# A minibinder on the integrase of feline foamy virus

The target is the integrase catalytic domain of the Pro-Pol polyprotein of feline foamy virus. The site is a helical surface, with adjoining loops, near the domain's C-terminal end. The binder is an 86-residue miniprotein with two helices joined by a loop.

Target sequence: HPTKPFDKFYMDYIGPLPPSEGYVHVLVVVDAATGFTWLYPTKAQTSKATIKVLNHLTGLAIPKVLHSDQGSAFTSEEFAQWAKERNIQLEFSTPYHPQSSGKVERKNSEIKKLLTKLLVGRPLKWYNLISSVQLALNNTHVVSTKYTPHQLMFGID

Starting design: HRLSREERRRLEEREELKIAFKIRVKRIEKEFDDALEDVRDALEEARADGDDEDAEALEEFYRLLERQKREVIRKANRAIDRRFPN

Predicted structure:
Amino acid sequence: HPTKPFDKFYMDYIGPLPPSEGYVHVLVVVDAATGFTWLYPTKAQTSKATIKVLNHLTGLAIPKVLHSDQGSAFTSEEFAQWAKERNIQLEFSTPYHPQSSGKVERKNSEIKKLLTKLLVGRPLKWYNLISSVQLALNNTHVVSTKYTPHQLMFGID
Amino acid sequence: HRLSREERRRLEEREELKIAFKIRVKRIEKEFDDALEDVRDALEEARADGDDEDAEALEEFYRLLERQKREVIRKANRAIDRRFPN
């Protein structure tokens, strides 16, 4: 179900990765309407780490809905209270949204494949590459629209 | 062939908007240049450590970013030219 930019974000953790600057996880946040992606390295998959990242992201725009799996970082009372205080609806991947989950899972799989290709099995300093990976993801053409996620979010034709 | 005061004001506002778009394109170009530098630094480190698989992946990534930079800048400049023709 298409939405406007900033209406709904999908989020998921990738990791554990080889440690880089003490970071071992990446929180992946994707705008449902545009496919624009934010990548945030974290040291843990906890609600506190997730809230810290999302406070930074929501300083730019507050989504109506955050969609995630049922990981403990997203299902805690602490996280639910954080979302409630900001009028953000939490939505979890379950049988309720099999078609929507399939499209999101495919996009997340493409993101994970790119990251895995770049982070193959070595103590590569991937922390310093995260911004470059985010830029590349946001400038990859989406086949059905002929526009990149960056173009859809920022309107440069 | 003298422009009215209102016509001159609108022309000045249009030129200011064109400049703002050009500044945005330069920011995008800098983002790519910074990303290319980061990848080059990682590539040099992988080569120094003898990590051939990482170096190959980083070379492919570098080429991807170069292609994206060229295409994004080209499209952005063409969009500016379409919106602000002489």
């Amino acid at each position: 179900h298409p939405t406007k930019p900033f209406d709904k974000f999908y989020m998921d953790y990738i990791g554990p990765l080889p440690p880089s600057e003490g970071y071992v996880h990446v929180l992946v946040v994707v705008d449902a309407a545009t496919g624009f992606t934010w990548l945030y390295p974290t040291k843990a998959q906890t609600s506190k780490a997730t809230i810290k990242v999302l406070n930074h992201l929501t300083g730019l725009a507050i989504p109506k809905v955050l969609h995630s799996d049922q990981g403990s970082a997203f299902t805690s009372e602490e996280f639910a209270q954080w979302a409630k205080e900001r009028n953000i609806q939490l939505e979890f991947s379950t049988p309720y949204h099999p078609q929507s989950s399939g499209k999101v899972e495919r996009k997340n799989s493409e993101i994970k494949k790119l990251l895995t290709k770049l982070l193959v099995g070595r103590p590569l300093k991937w922390y310093n590459l995260i911004s470059s990976v985010q830029l590349a993801l946001n400038n990859t053409h989406v086949v059905s629209t002929k526009y990149t996620p960056h173009q859809l979010m920022f309107g440069i034709d | 062939h003298r422009l009215s005061r209102e016509e001159r004001r609108r022309l000045e506002e249009r030129e200011e908007l064109k400049i703002a778009f050009k500044i945005r394109v330069k920011r995008i170009e800098k983002e790519f240049d910074d990303a290319l530098e980061d990848v080059r630094d990682a590539l040099e480190e992988a080569r120094a450590d003898g990590d051939d698989e990482d170096a190959e992946a980083l070379e492919e990534f570098y080429r991807l970013l170069e292609r994206q930079k060229r295409e994004v800048i080209r499209k952005a400049n063409r969009a500016i030219d379409r919106r602000f023709p002489n």

All structures and effects on binding here are a prediction model's estimates, presumably reasonable but never measured. Each mutant is made from, and compared with, the best design so far. Residues mentioned with numbers above 100 belong to the target, and all others to the binder.

## The helical face around S132 and L135

Once A35R is made, the binder is predicted to grip the target more tightly than the starting design does. A35, in helix 1, rests against S132 and makes a backbone hydrogen bond to it. Arginine keeps both contacts and also reaches S131 and L135. Its long, flexible stem probably covers surface that a methyl group leaves bare, while its charged tip can stay in water. This mutant becomes the best design so far.

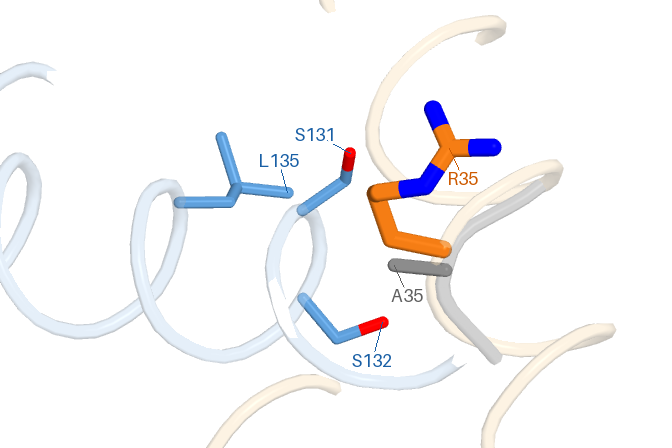
A35R beside target S131, S132 and L135, with the old side chain gray, the new one orange and the target's residues blue. In every panel, a dashed line is a polar contact in that particular model; the text goes by what most predictions agree on, which may be fewer bonds.

What I28H and L58W together do to predicted binding is weaken it greatly. In helix 1, H28 stays against H150 and adds a hydrogen bond to N139. In helix 2, W58 leaves the leucine's partner, L118, for L124 and L129. Meanwhile R24 loses its packing against I156, and F61 against L114. The bulky indole may disturb the fit, though the two mutations cannot be judged separately. Both are dropped.

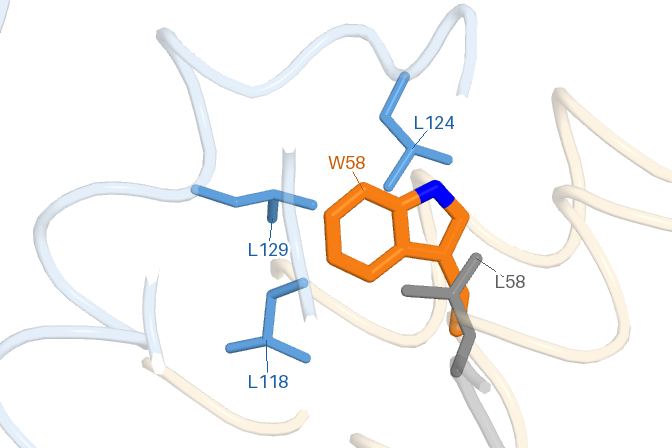
L58W with target L118, L124 and L129.

Predicted binding after F61V deteriorates sharply. F61, in helix 2, nestles among L114, L118, S132, V133 and A136, whereas the valine mutant has no reliable placement on the target. A short, branched side chain presumably cannot fill this largely hydrophobic pocket as the ring does. F61 stays.

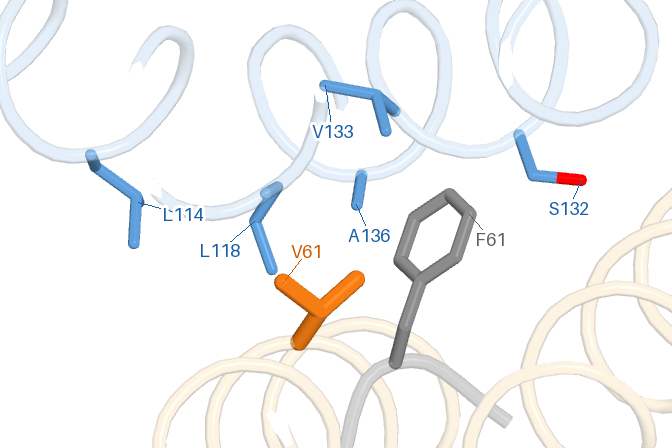
F61V among target L114, L118, S132, V133 and A136.

For L65M, the predicted verdict is neutral. L65, a turn further along helix 2, lies against L135 and A136; methionine keeps L135 and trades A136 for S132. Elsewhere, E53 gains a salt bridge to R122 and F61 loses touch with L114. The position seems to accept either of these similarly sized hydrophobic side chains, and leucine is retained.

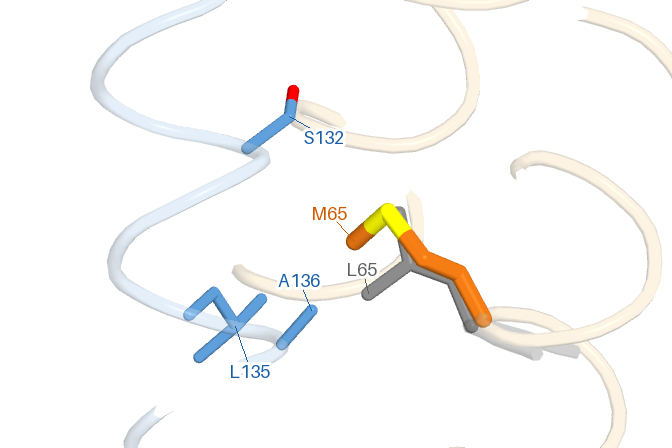
L65M with target S132, L135 and A136.

R24V with R35H: a far worse binder, by prediction. Before the change, these helix 1 arginines lie against I156 and against S131, S132 and L135, respectively. Afterward, no convincing complex emerges. Both replacements have less reach, which could explain the loss, but either might be responsible. The arginines stay.

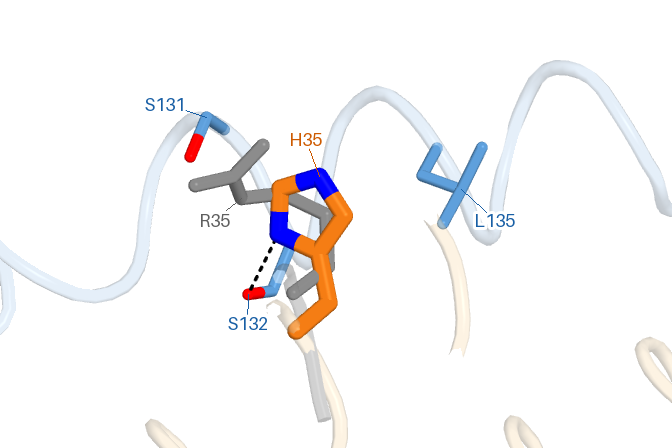
R35H beside target S131, S132 and L135.

Once F61Y and A76L are made, the binder is expected to hold the target far more loosely than the best design so far does. F61 occupies its pocket, and A76, later in helix 2, only grazes I156; the mutant's position on the target is uncertain. Tyrosine may push a hydroxyl into a snug space with no good partner for it, or leucine may crowd its surroundings. Neither is kept.

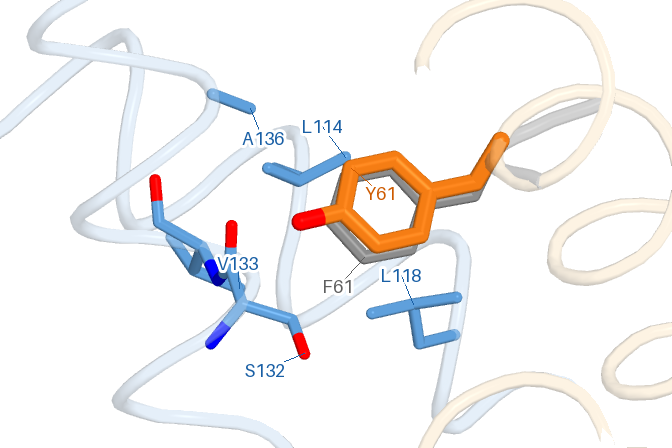
F61Y, laid onto the earlier design's pose, with target L114, L118, S132, V133 and A136.

## The R122 loop and the L135 contact

The predicted effect of D51M with V72P is to weaken binding greatly. D51, in the binder's loop, lies against R122 and forms a salt bridge with it, while V72 in helix 2 brushes N139. The mutant settles into no dependable arrangement. Methionine removes the negative charge, and proline, lacking a backbone NH, tends to kink a helix. Either could do the damage, and both are discarded.

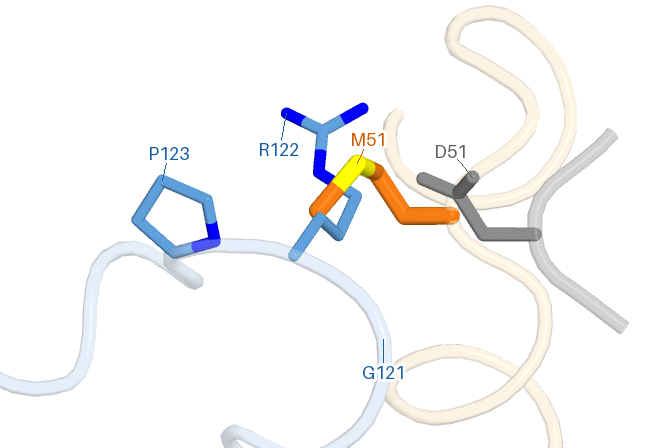
D51M, superimposed on the earlier design's pose, near target G121, R122 and P123.

Modelled binding after D49E and D54A improves. At the end of helix 1, the salt bridge from D49 to R122 gives way to a glancing contact from E49. Early in helix 2, D54 lies against R122, whereas A54 lies against L124. Replacing a carboxylate with a small, helix-favoring side chain near a leucine may help, but the contacts do not clearly account for the gain or assign it to one mutation. Both are carried forward.

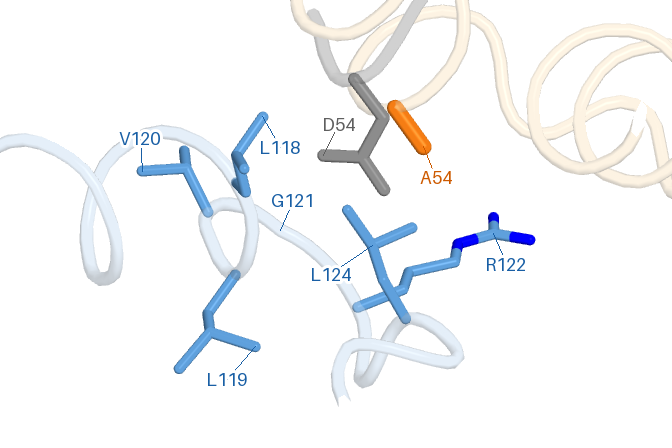
D54A near target L118, R122 and L124.

Looking at E31R, the predicted verdict is strongly unfavorable. E31, in helix 1, packs against L135, and with arginine there the binder cannot be placed with confidence. Both side chains have a hydrocarbon stem, so that contact alone does not explain the loss. The reversed charge, a turn away from R35, is one possible cause. E31 stays.

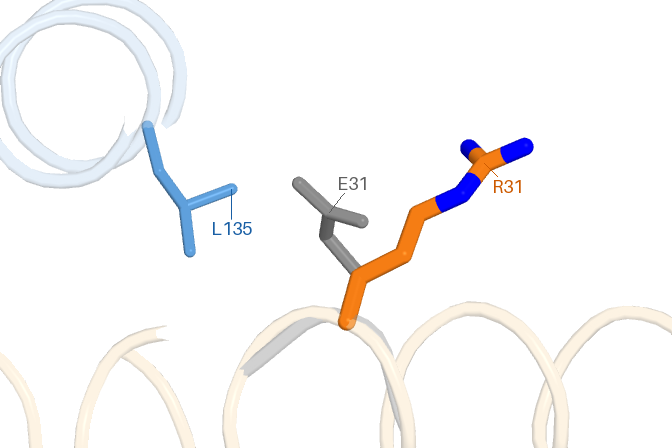
E31R, laid onto the earlier design's pose, beside target L135.

D51E with A76T: a better binder, as computed. D51 touches R122, and the longer glutamate reaches G121 as well while keeping the negative charge. T76 lightly meets I156, where alanine has no steady contact. Further along helix 2, I80 now packs against I156 and R82 forms a salt bridge with D157, although E45 loses its packing against K125. The binder appears to sit more closely at both ends of the site, but the credit cannot be divided. Both mutations join the best design so far.

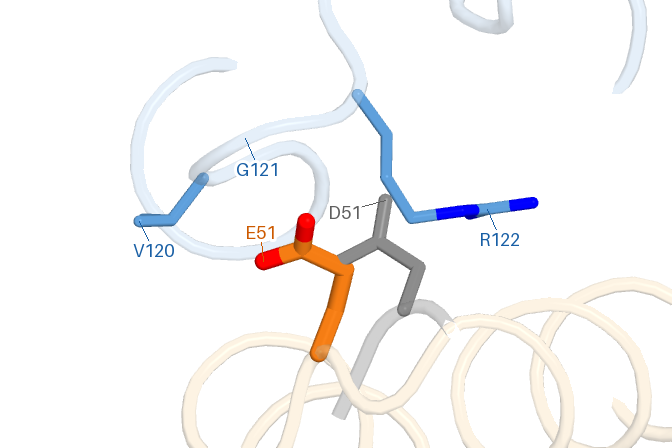
D51E with target V120, G121 and R122.

## Along the binder's two helices

Once L58M and Q68D are made, the binder is predicted to grip much more loosely than the best design so far does. In helix 2, L58 packs against L118, while Q68 lies on A136 and N139 and hydrogen-bonds to their backbone and to T140. The mutant yields no trustworthy complex. Aspartate is shorter than glutamine and lacks its hydrogen-bond-donating amide, so it probably cannot sustain that network, though L58M may contribute too. Neither is adopted.

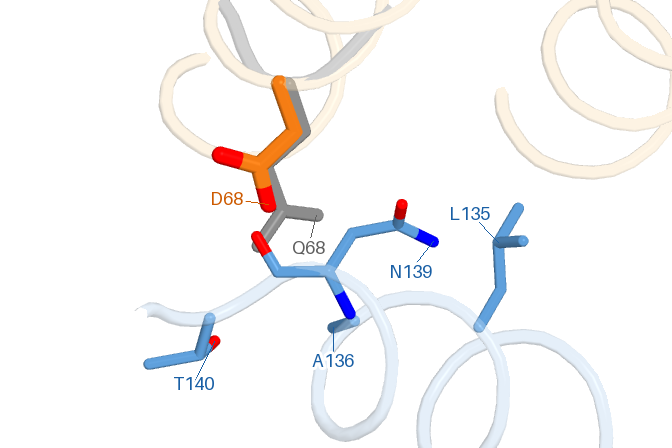
Q68D, superimposed on the earlier design's pose, with target L135, A136, N139 and T140.

What F32L and A79L do to computed binding is weaken it severely. F32, in helix 1, spans L135 and N139, and A79 in helix 2 just skims I156 and D157. With two leucines, the binding geometry is left in doubt. The first offers less flat surface than the ring, and the second adds bulk close to the target; either might spoil the fit. Both are set aside.

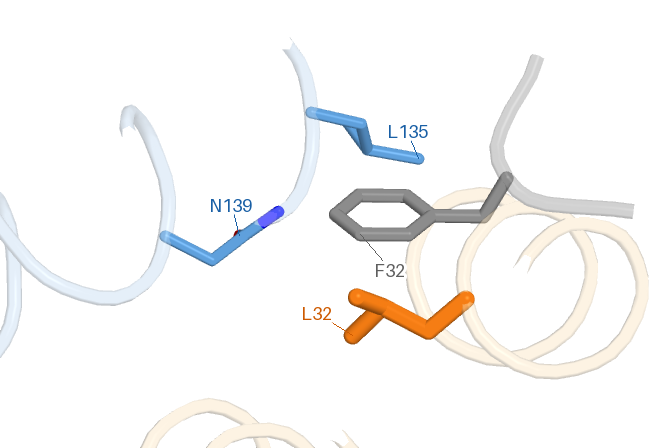
F32L beside target L135 and N139.

Predicted binding after E31R and A57Y deteriorates markedly. This time R31 is modelled against L135, as the glutamate is. A57, in helix 2, fits against K117 and L118, but tyrosine lies against R122 instead. Three other contacts vanish: E51 with R122, L58 with L118, and the salt bridge from E60 to K117. The ring may wedge this region apart, but E31R alone already brings a large predicted loss, so the cost of tyrosine is unknown. Neither is kept.

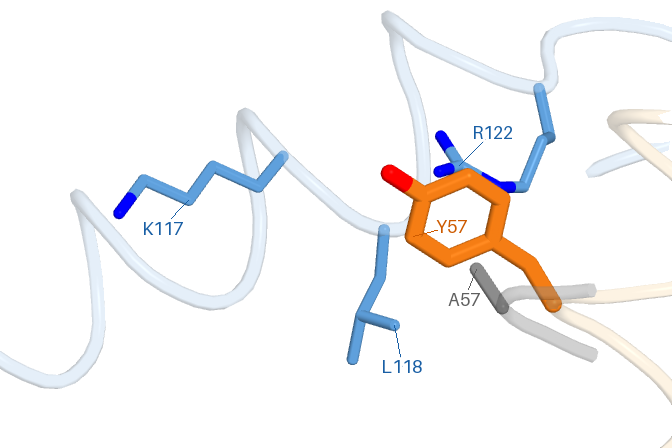
A57Y with target K117, L118 and R122.

For I19R with E37R, the computed verdict is neutral. Neither helix 1 position makes a lasting contact with the target before or after mutation, which probably explains why the added positive charge is tolerated. L58 loses its contact with L118 without evident cost. The best design so far is unchanged.

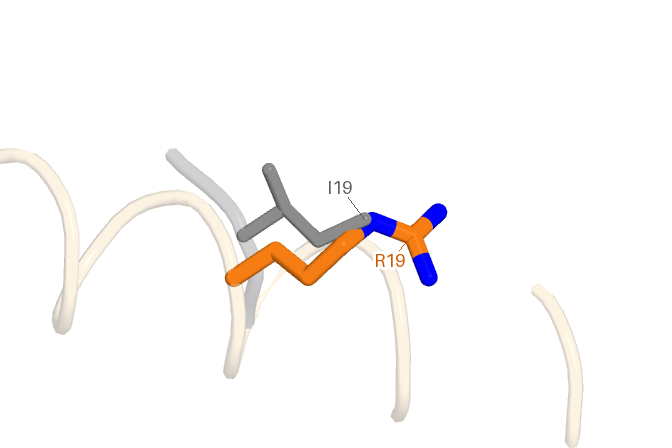
I19R, with no target residue close enough to be drawn.

## The I156 end and the neighboring surface

R83M: a worse binder, in the prediction. R83, near the end of helix 2, lightly touches I156 and D157, whereas methionine has no steady partner. I80 loses I156, and R24 gains packing against I156 but gives up its hydrogen bond to the backbone of F154. A positive charge near D157 may help position this end of the binder even without close contact. R83 stays.

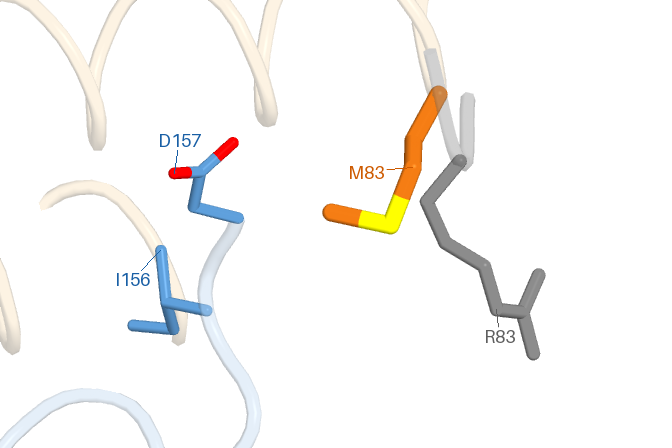
R83M near target I156 and D157.

Once R35F and A79K are made, the binder is expected to hold on far more loosely than the best design so far does. The contacts of R35 with S131, S132 and L135, and the faint ones of A79 with I156 and D157, give way to an uncertain placement. A rigid ring may fit poorly where arginine can bend along the surface. Lysine might seem suited to D157, but its own effect is not isolated. Both are dropped.

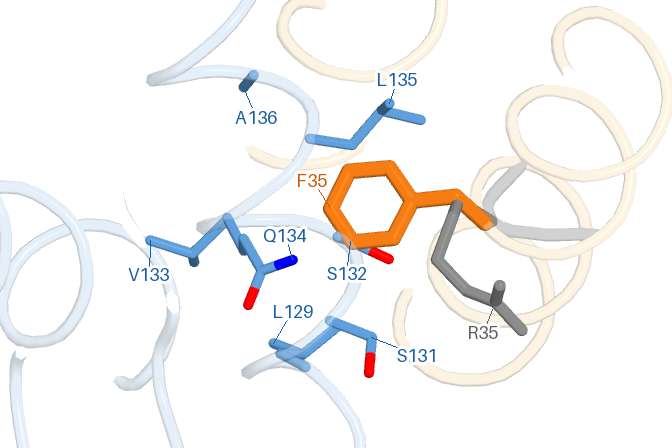
R35F, laid onto the earlier design's pose, near target S131, S132, L135 and their neighbors.

The modelled effect of R35Y with K75T is to weaken binding greatly. R35 again gives up its place against S131, S132 and L135, while K75 in helix 2 has only slight contacts with H141, K146 and Q151 to lose. No credible complex results. Histidine, phenylalanine and tyrosine at position 35 all accompany large predicted losses, suggesting that rings are unwelcome, although each comes with a second mutation. Neither change is kept.

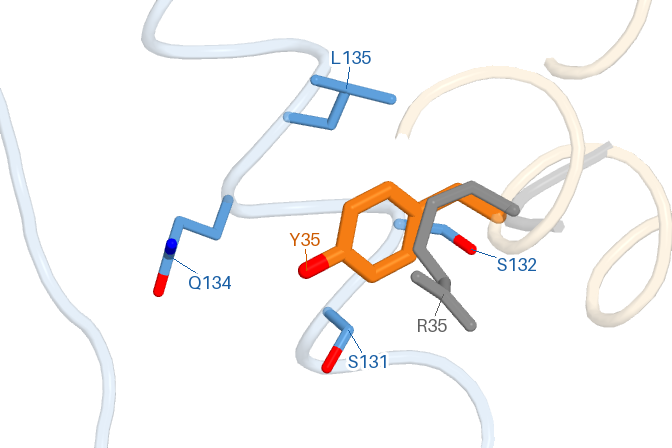
R35Y, superimposed on the earlier design's pose, with target S131, S132, Q134 and L135.

Predicted binding after K75G remains comparable. Glycine abandons the lysine's faint contacts with H141, K146 and Q151. Elsewhere E51 gains a salt bridge to R122, while L58 loses L118 and L65 loses L135. The lysine side chain seems dispensable, which points toward R35Y in the previous mutant, although threonine could have a cost of its own. K75 is retained.

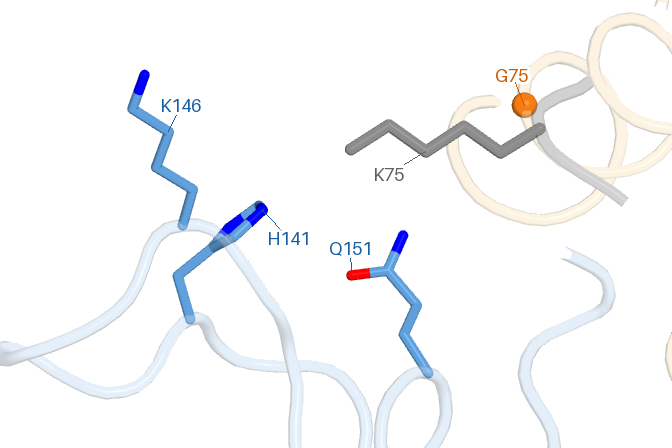
K75G near target H141, K146 and Q151.

## The interface as a whole

The best design overall carries A35R, D49E, D51E, D54A and A76T. It is predicted to bind far better than the starting design, and its interface is modelled with confidence.

Final design: HRLSREERRRLEEREELKIAFKIRVKRIEKEFDDRLEDVRDALEEARAEGEDEAAEALEEFYRLLERQKREVIRKTNRAIDRRFPN

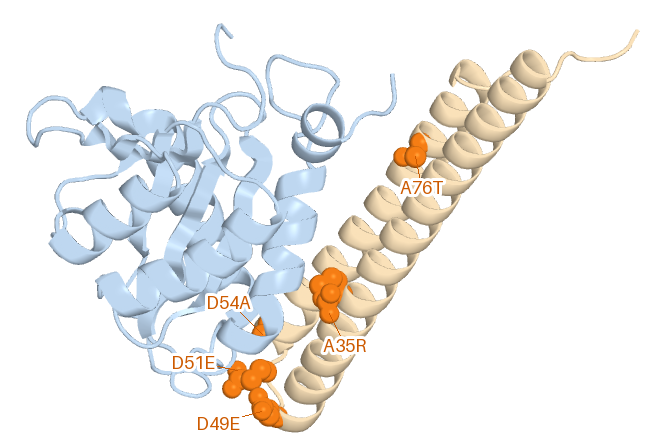
The final complex, with the target pale blue, the binder pale orange and the side chains that differ from the start as orange spheres.

At the center, the predictions favor phenylalanine at 61, in the pocket formed by L114, L118, S132, V133 and A136, and a long, flexible arginine at 35 across S131, S132 and L135. They favor glutamate over arginine at 31 and accept leucine or methionine at 65. F32 against L135 and N139, L58 against L118, and the hydrogen-bonding amide of Q68 complete this region, though the evidence for them comes only from double mutants.

At one end, the predictions favor acidic side chains facing the target's basic ones: E45, E49 and E51 around R122, with E45 also pairing with K125 and E60 with K117. Small alanines at 54 and 57 accompany them. At the other end, the favored design puts hydrophobic F21, I28 and I80 against H150 and I156, R24 at the backbone of F154, and positive R82 and R83 near D157. Positions 19, 37 and 75 appear more forgiving.

The predictions argue most directly against shrinking F61 to valine, reversing the charge at 31 and replacing R83 with methionine. Less certainly, they discourage rings at 35, 57 and 58, a hydroxyl on the ring at 61, aspartate at 68, larger side chains at 79 and proline within helix 2.